Researcher: The target is a TPM domain-containing protein from Spirochaetales.

Target sequence: MKKSLTLRILLGLIISLGRIFQIASLEVPPLSGYVNDNARLLSSSESSQIENYLAAVENSSGAQIVLLTIPSLEGDSLESFSIRVAEKWALGQSDRDDGILLLVAFI

Starting minibinder: QNDDDDDYYYEEEFEIVSKKGNVPPIFILAVSKKKGKFKKKKKKKKPTPYEELIIKRAEKLADWVAKILLKKLNQ

The predicted pose of the binder on its target:
């Protein structure tokens, strides 16, 4: 949201060093279902209840709502990561604009 | 009372991230253990009745997950 003041200078340096130094971004995990609890936030009972709810939402409305939990953003931006997840998982492609990602990430 | 003993979690308002290229609407929930004050209310586009229903379902999920999180972090 509020962005760094030194980012512009840093971008120039990163472009110069990009061939030698790989900037690691948080990897997008594989899509495994409606609930992707990588932070181990949910018990199996809680996960099952949410899965049932989200499946019912898709059955009744066609909307695909997917939950992803991540234990740490590792300094990555929430907005940037969430967009990469939505792109990699192709949310909304099978159902047009009905794809929604709910992301829980610890900062 | 300077220790932030409260289990305060900053809840960002859920916002539909408008399509940026080929990205569909995204609800984002950031959970932080710090007291935040900045609320960036984006001007809401008027959703269709269908979009309004879907947003409401996503908000219900977000509230449900937030309650689970608060219980676990308060233990």
């Amino acid at each position: 949201m509020k962005k760094s003041l030194t980012l512009r200078i840093l971008l120039g340096l990163i472009i110069s060093l990009g061939r030698i130094f790989q900037i690691a971004s948080l990897e997008v995990p594989p899509l495994s279902g409606y609930v992707n609890d990588n932070a181990r936030l949910l018990s199996s009972s809680e996960s099952s209840q949410i899965e049932n709810y989200l499946a019912a939402v898709e059955n009744s409305s066609g909307a695909q709502i997917v939950l992803l939990t991540i234990p740490s953003l590792e300094g990555d931006s929430l907005e940037s990561f969430s967009i990469r997840v939505a792109e990699k998982w192709a949310l909304g492609q099978s159902d047009r604009d009905d794809g929604i990602l709910l992301l829980v990430a610890f900062i | 009372q300077n220790d932030d003993d409260d289990d305060y979690y900053y809840e960002e308002e859920f916002e539909i991230v408008s399509k940026k290229g080929n990205v569909p609407p995204i609800f984002i929930l950031a959970v932080s253990k710090k007291k935040g004050k900045f609320k960036k209310k984006k001007k809401k586009k008027k959703p269709t009745p269908y979009e309004e229903l879907i947003i409401k379902r996503a908000e219900k999920l977000a509230d449900w997950v937030a309650k689970i999180l608060l219980k676990k972090l308060n233990q």

All structures and binding effects here are computed rather than measured.

What does P24→N, in the binder's second strand, do in the first round?

Modeller: Predicted binding is essentially unchanged. The proline has no stable contact, and the asparagine only grazes target L91, G92, D97 and G99. Binder F27 settles against target L102, with no evident benefit. The starting design remains the template, the best design so far and the basis for the next edit.

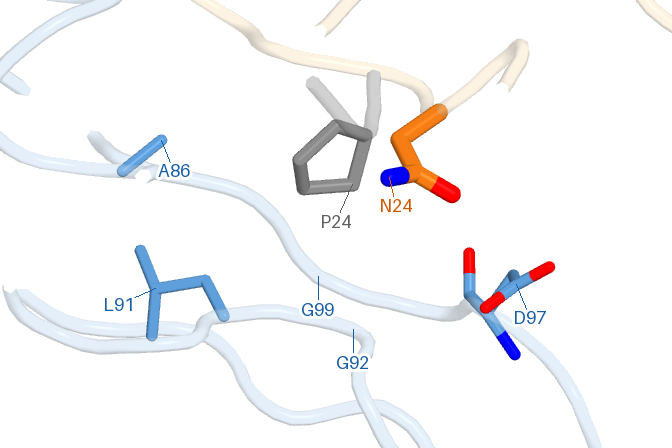
P24→N is shown with target A86, L91, G92, D97 and G99, with the old side chain gray, the new one orange and target residues blue. Each close-up shows one of several predicted models, with close polar atoms joined by dashes; the text goes by what most predictions agree on, which may be fewer bonds.

Researcher: What about L29→F + I68→Y, in the second strand and the helix?

Modeller: Predicted binding is reduced, and the binder can no longer be placed reliably. In the template, L29 forms a backbone hydrogen bond with target L103, while I68 rests against target L42 and E46. Either aromatic ring may be too bulky, but their effects cannot be separated. Both edits are dropped.

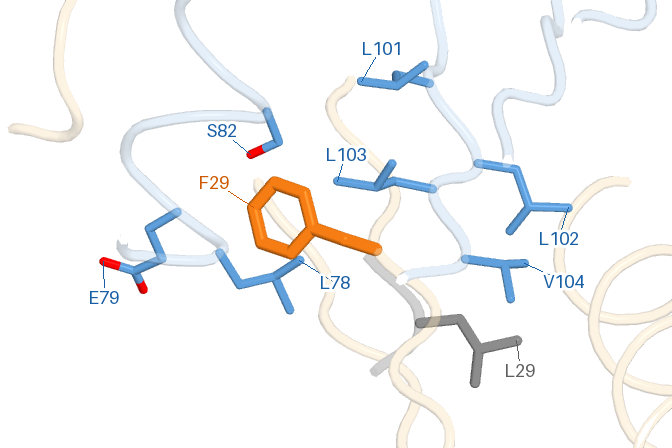
L29→F is shown with target L78, E79, S82 and L101 to V104.

Researcher: And reversing a charge in the first strand with E12→R?

Modeller: That leaves predicted binding about the same. Neither side chain holds on to the target, which probably explains why the charge matters little. Binder I54 gains contact with target D98 and binder K72 stops leaning on target L41. The template stays.

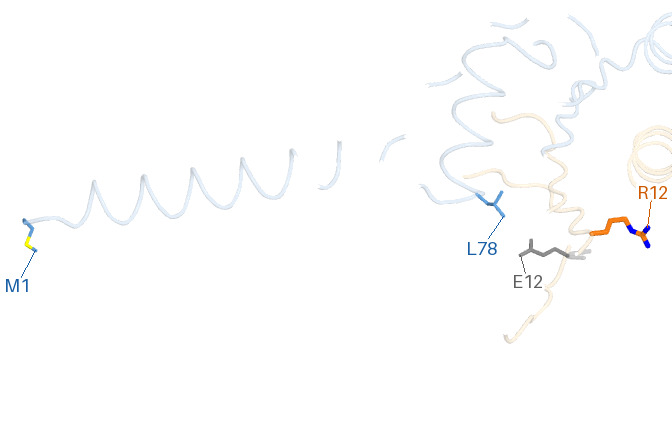
E12→R is shown with target M1 and L78.

Researcher: How does A30→D + F38→Q fare, in the second strand and a loop?

Modeller: Predicted binding is roughly unchanged, so neither edit is kept. Both original residues lack stable contacts, and of the new ones only D30 brushes the target, at G99 and I100. The binder shifts, bringing its Y10 against target I83 and its E12 against target E79. Repulsion between those glutamates may offset the added packing.

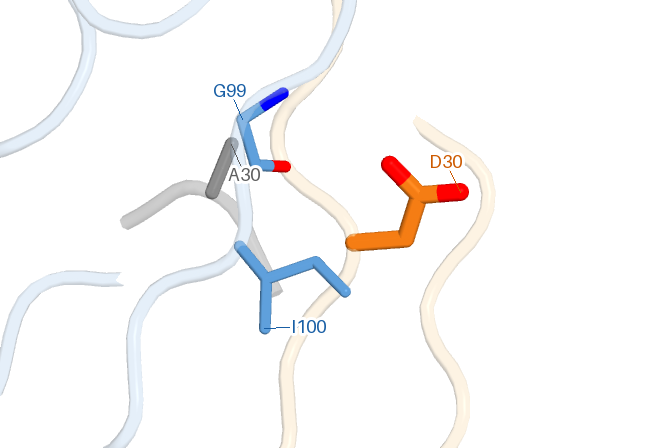
A30→D is shown with target G99 and I100, with the old binder overlaid on the new pose.

Researcher: What comes of adding a hydroxyl in the second strand, with F27→Y?

Modeller: There is no appreciable change in predicted binding. Phenylalanine skims target L103, whereas tyrosine lies against target L78. Moving between these leucines seems to gain little, and the template keeps F27.

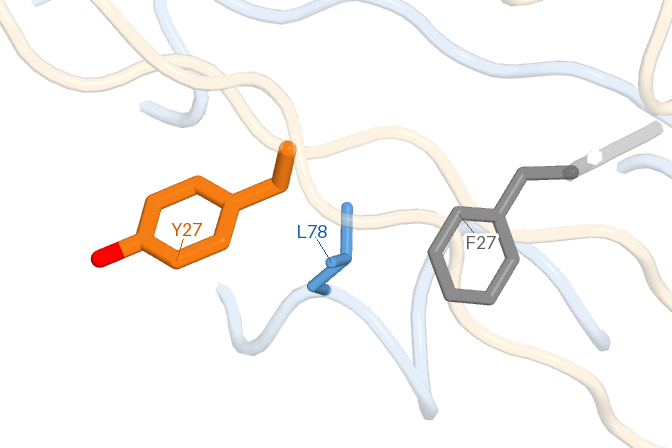
F27→Y is shown beside target L78, with the old binder overlaid on the new pose.

Researcher: The next round has K60→L + I68→Y, both in the helix.

Modeller: Predicted binding is greatly reduced, with no dependable placement of the binder, and the pair is discarded. Binder K60 originally just reaches target Y53, while I68 fits against target L42 and E46. Both variants carrying Y68 lose ground, which casts suspicion on the tyrosine, although it is never tested alone.

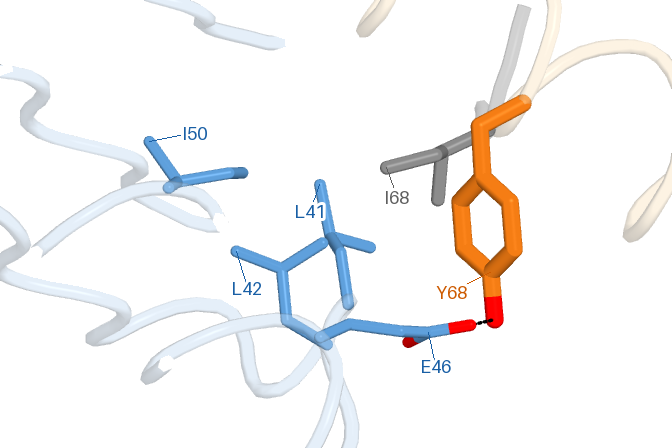
I68→Y is shown with target L41, L42, E46 and I50.

Researcher: What does L73→I do, near the end of the helix?

Modeller: Predicted binding stays much as it was. Neither isomer makes lasting contact in this pose, so moving the side chain's branch presumably alters little. L73 stays.

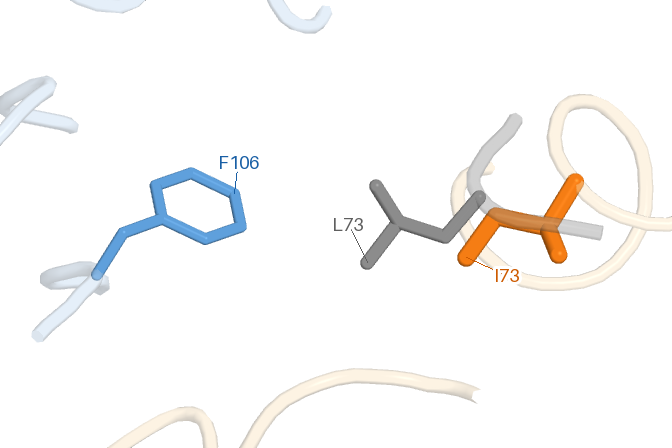
L73→I is shown with target F106.

Researcher: And P25→R + K42→Y, in the second and third strands?

Modeller: Predicted binding is improved, and this becomes the template. P25 has no stable contact, but R25 forms a backbone hydrogen bond with target A105 and lies against target I107. The pose shifts, with binder I26 meeting target L102 and V104, and binder F27 pairing its backbone with target L103.

Proline lacks the amide hydrogen used in strand pairing, so replacing it plausibly lets the binder's strand align with the target's. Position 42 has no steady contact before or after, though this round cannot assign credit to either edit.

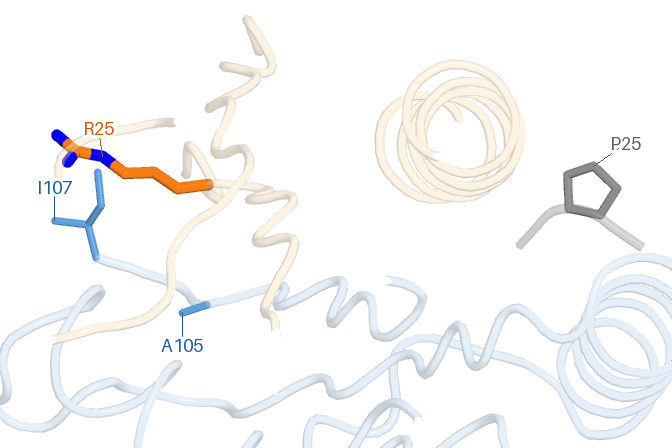
P25→R is shown with target A105 and I107, with the old binder overlaid on the new pose.

Researcher: What happens with E51→Q + R57→I in the helix?

Modeller: The pair improves predicted binding, and both edits carry forward. Binder E51 puts a negative charge beside target D97, whereas neutral glutamine hydrogen-bonds to it. Binder R57 touches target V57 and has a backbone hydrogen bond to target Y53; isoleucine instead nestles among target Y53, V57 and I65. The backbone of binder K35 also gains a hydrogen bond to target D95. Less repulsion, better hydrophobic packing or both could be responsible.

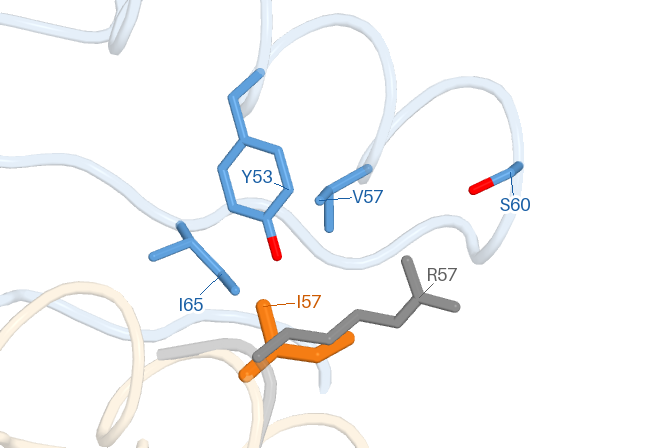
R57→I is shown with target Y53, V57, S60 and I65.

Researcher: How about A30→R + A58→D, in the second strand and the helix?

Modeller: Predicted binding is sharply reduced, and no reliable pose emerges. Both alanines sit against target I100 in the template. Larger, charged side chains probably cannot fit there or stay hydrated. Aspartate at binder position 30 is tolerated in the earlier pose, but that does not tell us which edit does the damage here. Both alanines stay.

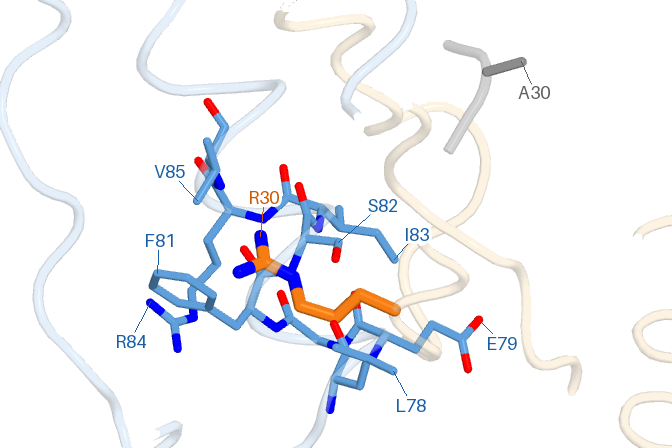
A30→R is shown with target L78 through V85, with the variant overlaid on the template's pose.

Researcher: What is the effect of K72→I, toward the helix's end?

Modeller: It reduces predicted binding. The lysine hydrogen-bonds to the backbone of target L41 and forms a salt bridge with target E46. Isoleucine touches L41 but can make neither polar interaction, a likely reason for the loss. Farther away, binder K33 and K35 lose their hydrogen bonds to target D95. The template retains K72.

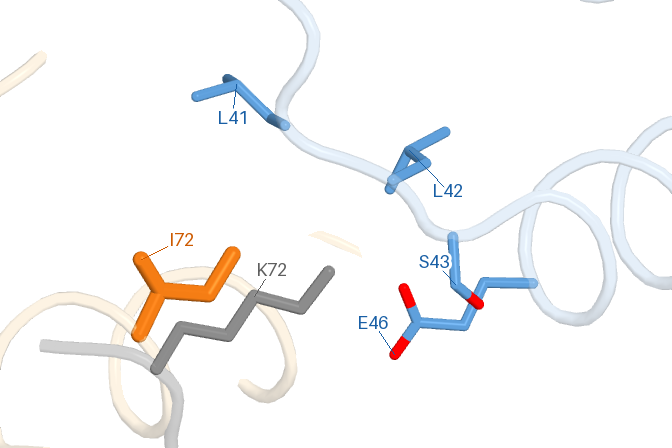
K72→I is shown with target L41, L42, S43 and E46.

Researcher: And F27→S, back in the second strand?

Modeller: Predicted binding is improved, so S27 enters the template. Serine gives up the ring's packing against target E79 and S82 and hydrogen-bonds to S82 instead, keeping the contact with target L78 and the backbone pairing with L103. Binder Y9 now lies against target E79 and I83 and hydrogen-bonds to E79, perhaps because the smaller residue makes room. These gains apparently outweigh the hydrogen bonds lost from binder S32 and Q51 to target D97, and from binder K35 to target D95.

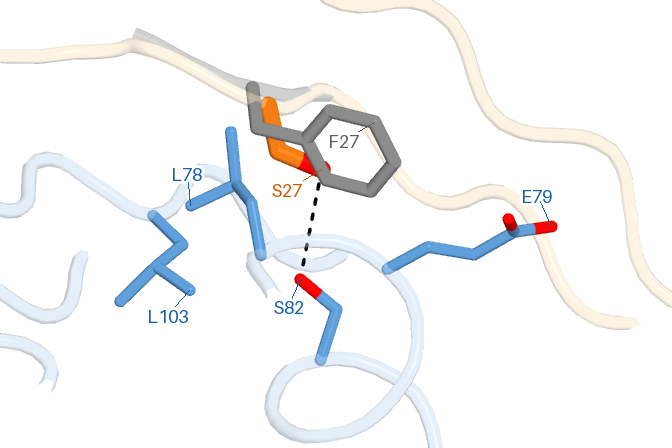
F27→S is shown with target L78, E79, S82 and L103.

Researcher: What about D6→Y, in the loop near the binder's N-terminus?

Modeller: Here predicted binding is reduced. The aspartate has no stable contact, while tyrosine reaches target A86, E87 and A90 and hydrogen-bonds to the backbone of target L91. However, binder Y8 takes over from Y9 at target E79 and I83. That rearrangement may carry a cost, but the contacts do not clearly explain the result. The edit is dropped.

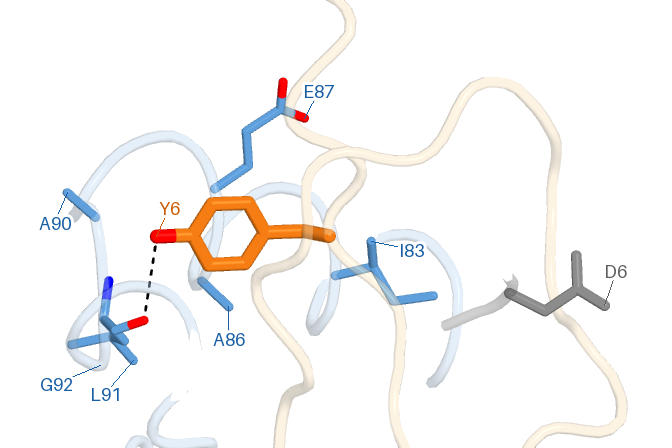
D6→Y is shown with target I83, A86, E87, A90 and L91, with the old binder overlaid on the new pose.

Researcher: How does the helix respond to I54→V + L61→I?

Modeller: There is a large reduction in predicted binding, so the template stands. The shorter V54 keeps target A63 and I100 but loses D98. I61 keeps target L54 and L102 while trading I50 for Y53 and I65. Elsewhere, binder S27 loses its hydrogen bond to target S82. Both edits preserve hydrophobicity, which suggests that exact shape matters at one or both positions.

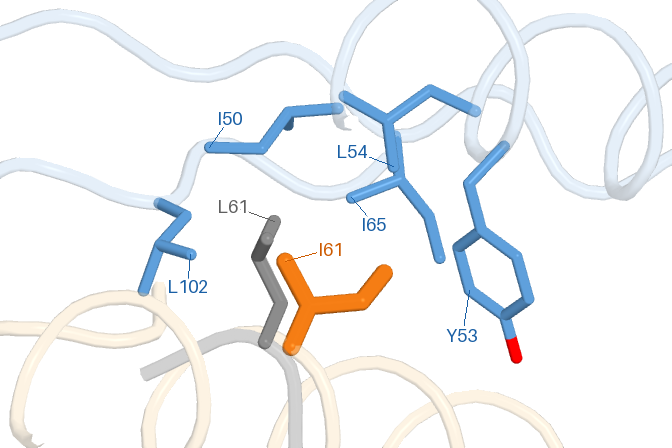
L61→I is shown with target I50, Y53, L54, I65 and L102.

Researcher: What does P24→V do in the second strand?

Modeller: It improves predicted binding and joins the template. Proline now touches target V104 and F106, and valine keeps only F106, but neighbouring binder V23 gains packing and a backbone hydrogen bond with target I107. Binder S32 regains its hydrogen bond to target D97, while binder I28 loosens from target L102. Valine suits strands and may extend the pairing. Asparagine here makes no real difference in the starting pose, so the benefit may depend on the residue, the pose or both.

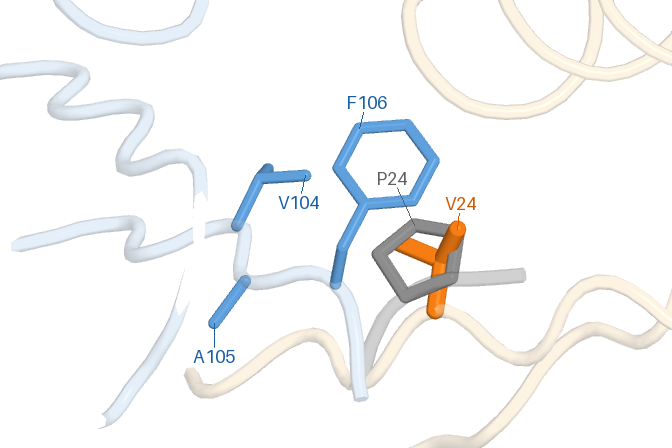
P24→V is shown with target V104, A105 and F106.

Researcher: And I28→M + I55→T, in the second strand and the helix?

Modeller: Predicted binding is greatly reduced, and neither edit is kept. Binder I28 grazes target I100, L101 and L102, whereas methionine presses on L102. Position 55 only skims target I100 either way. Despite some new helix contacts, binder Y9 loses target E79 and binder Y42 loses target I83. The local contacts do not explain so large a drop; the isoleucines may support the binder's own fold.

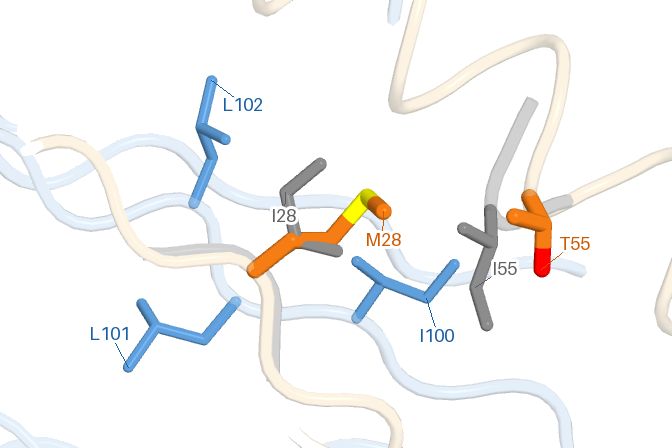
I28→M + I55→T is shown with target I100, L101 and L102.

Researcher: Which design is best overall?

Modeller: The one carrying P24→V + P25→R + F27→S + K42→Y + E51→Q + R57→I. Its predicted binding is greatly improved over the start, and its interface is modelled with confidence.

Final sequence: QNDDDDDYYYEEEFEIVSKKGNVVRISILAVSKKKGKFKKKYKKKKPTPYQELIIKIAEKLADWVAKILLKKLNQ

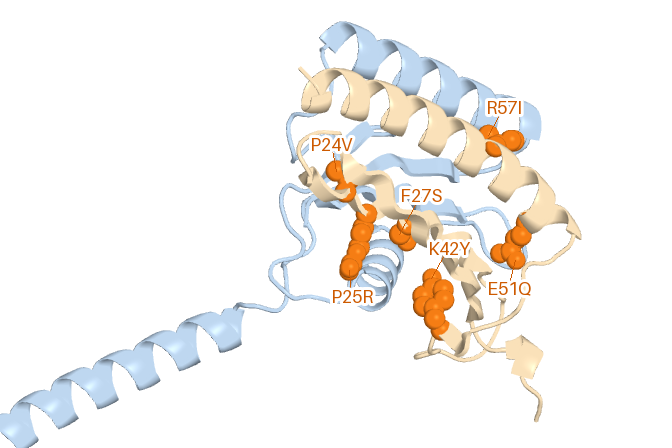
The final complex is shown with the target pale blue, the binder pale orange and side chains that differ from the start as orange spheres.

Researcher: So what does this target want from a binder?

Modeller: The predictions favor a strand that pairs along the target's, with binder positions 23, 25, 27, 29 and 31 bonding to the backbones of target I107, A105, L103, L101 and G99. They prefer it free of proline at 24 and 25, with a small polar residue at 27. Beside it, binder Y9 and Y42 cover target I83, and binder K44 forms a salt bridge with target E79.

They also favor a hydrophobic helix face, with binder I54, I57, A58, L61, W64 and I68 covering the target surface around L42, I50, Y53, I100 and L102. Polar residues flank that face: neutral Q51 on the binder beside target D97, and positive K72 reaching target E46.

The predictions argue against losing that lysine or putting tyrosine at binder position 6. Paired edits suggest, less certainly, avoiding an acid at 51, aromatic rings at 29 and 68, charges pressed against target I100, and reshaped side chains at binder positions 28, 54, 55 and 61.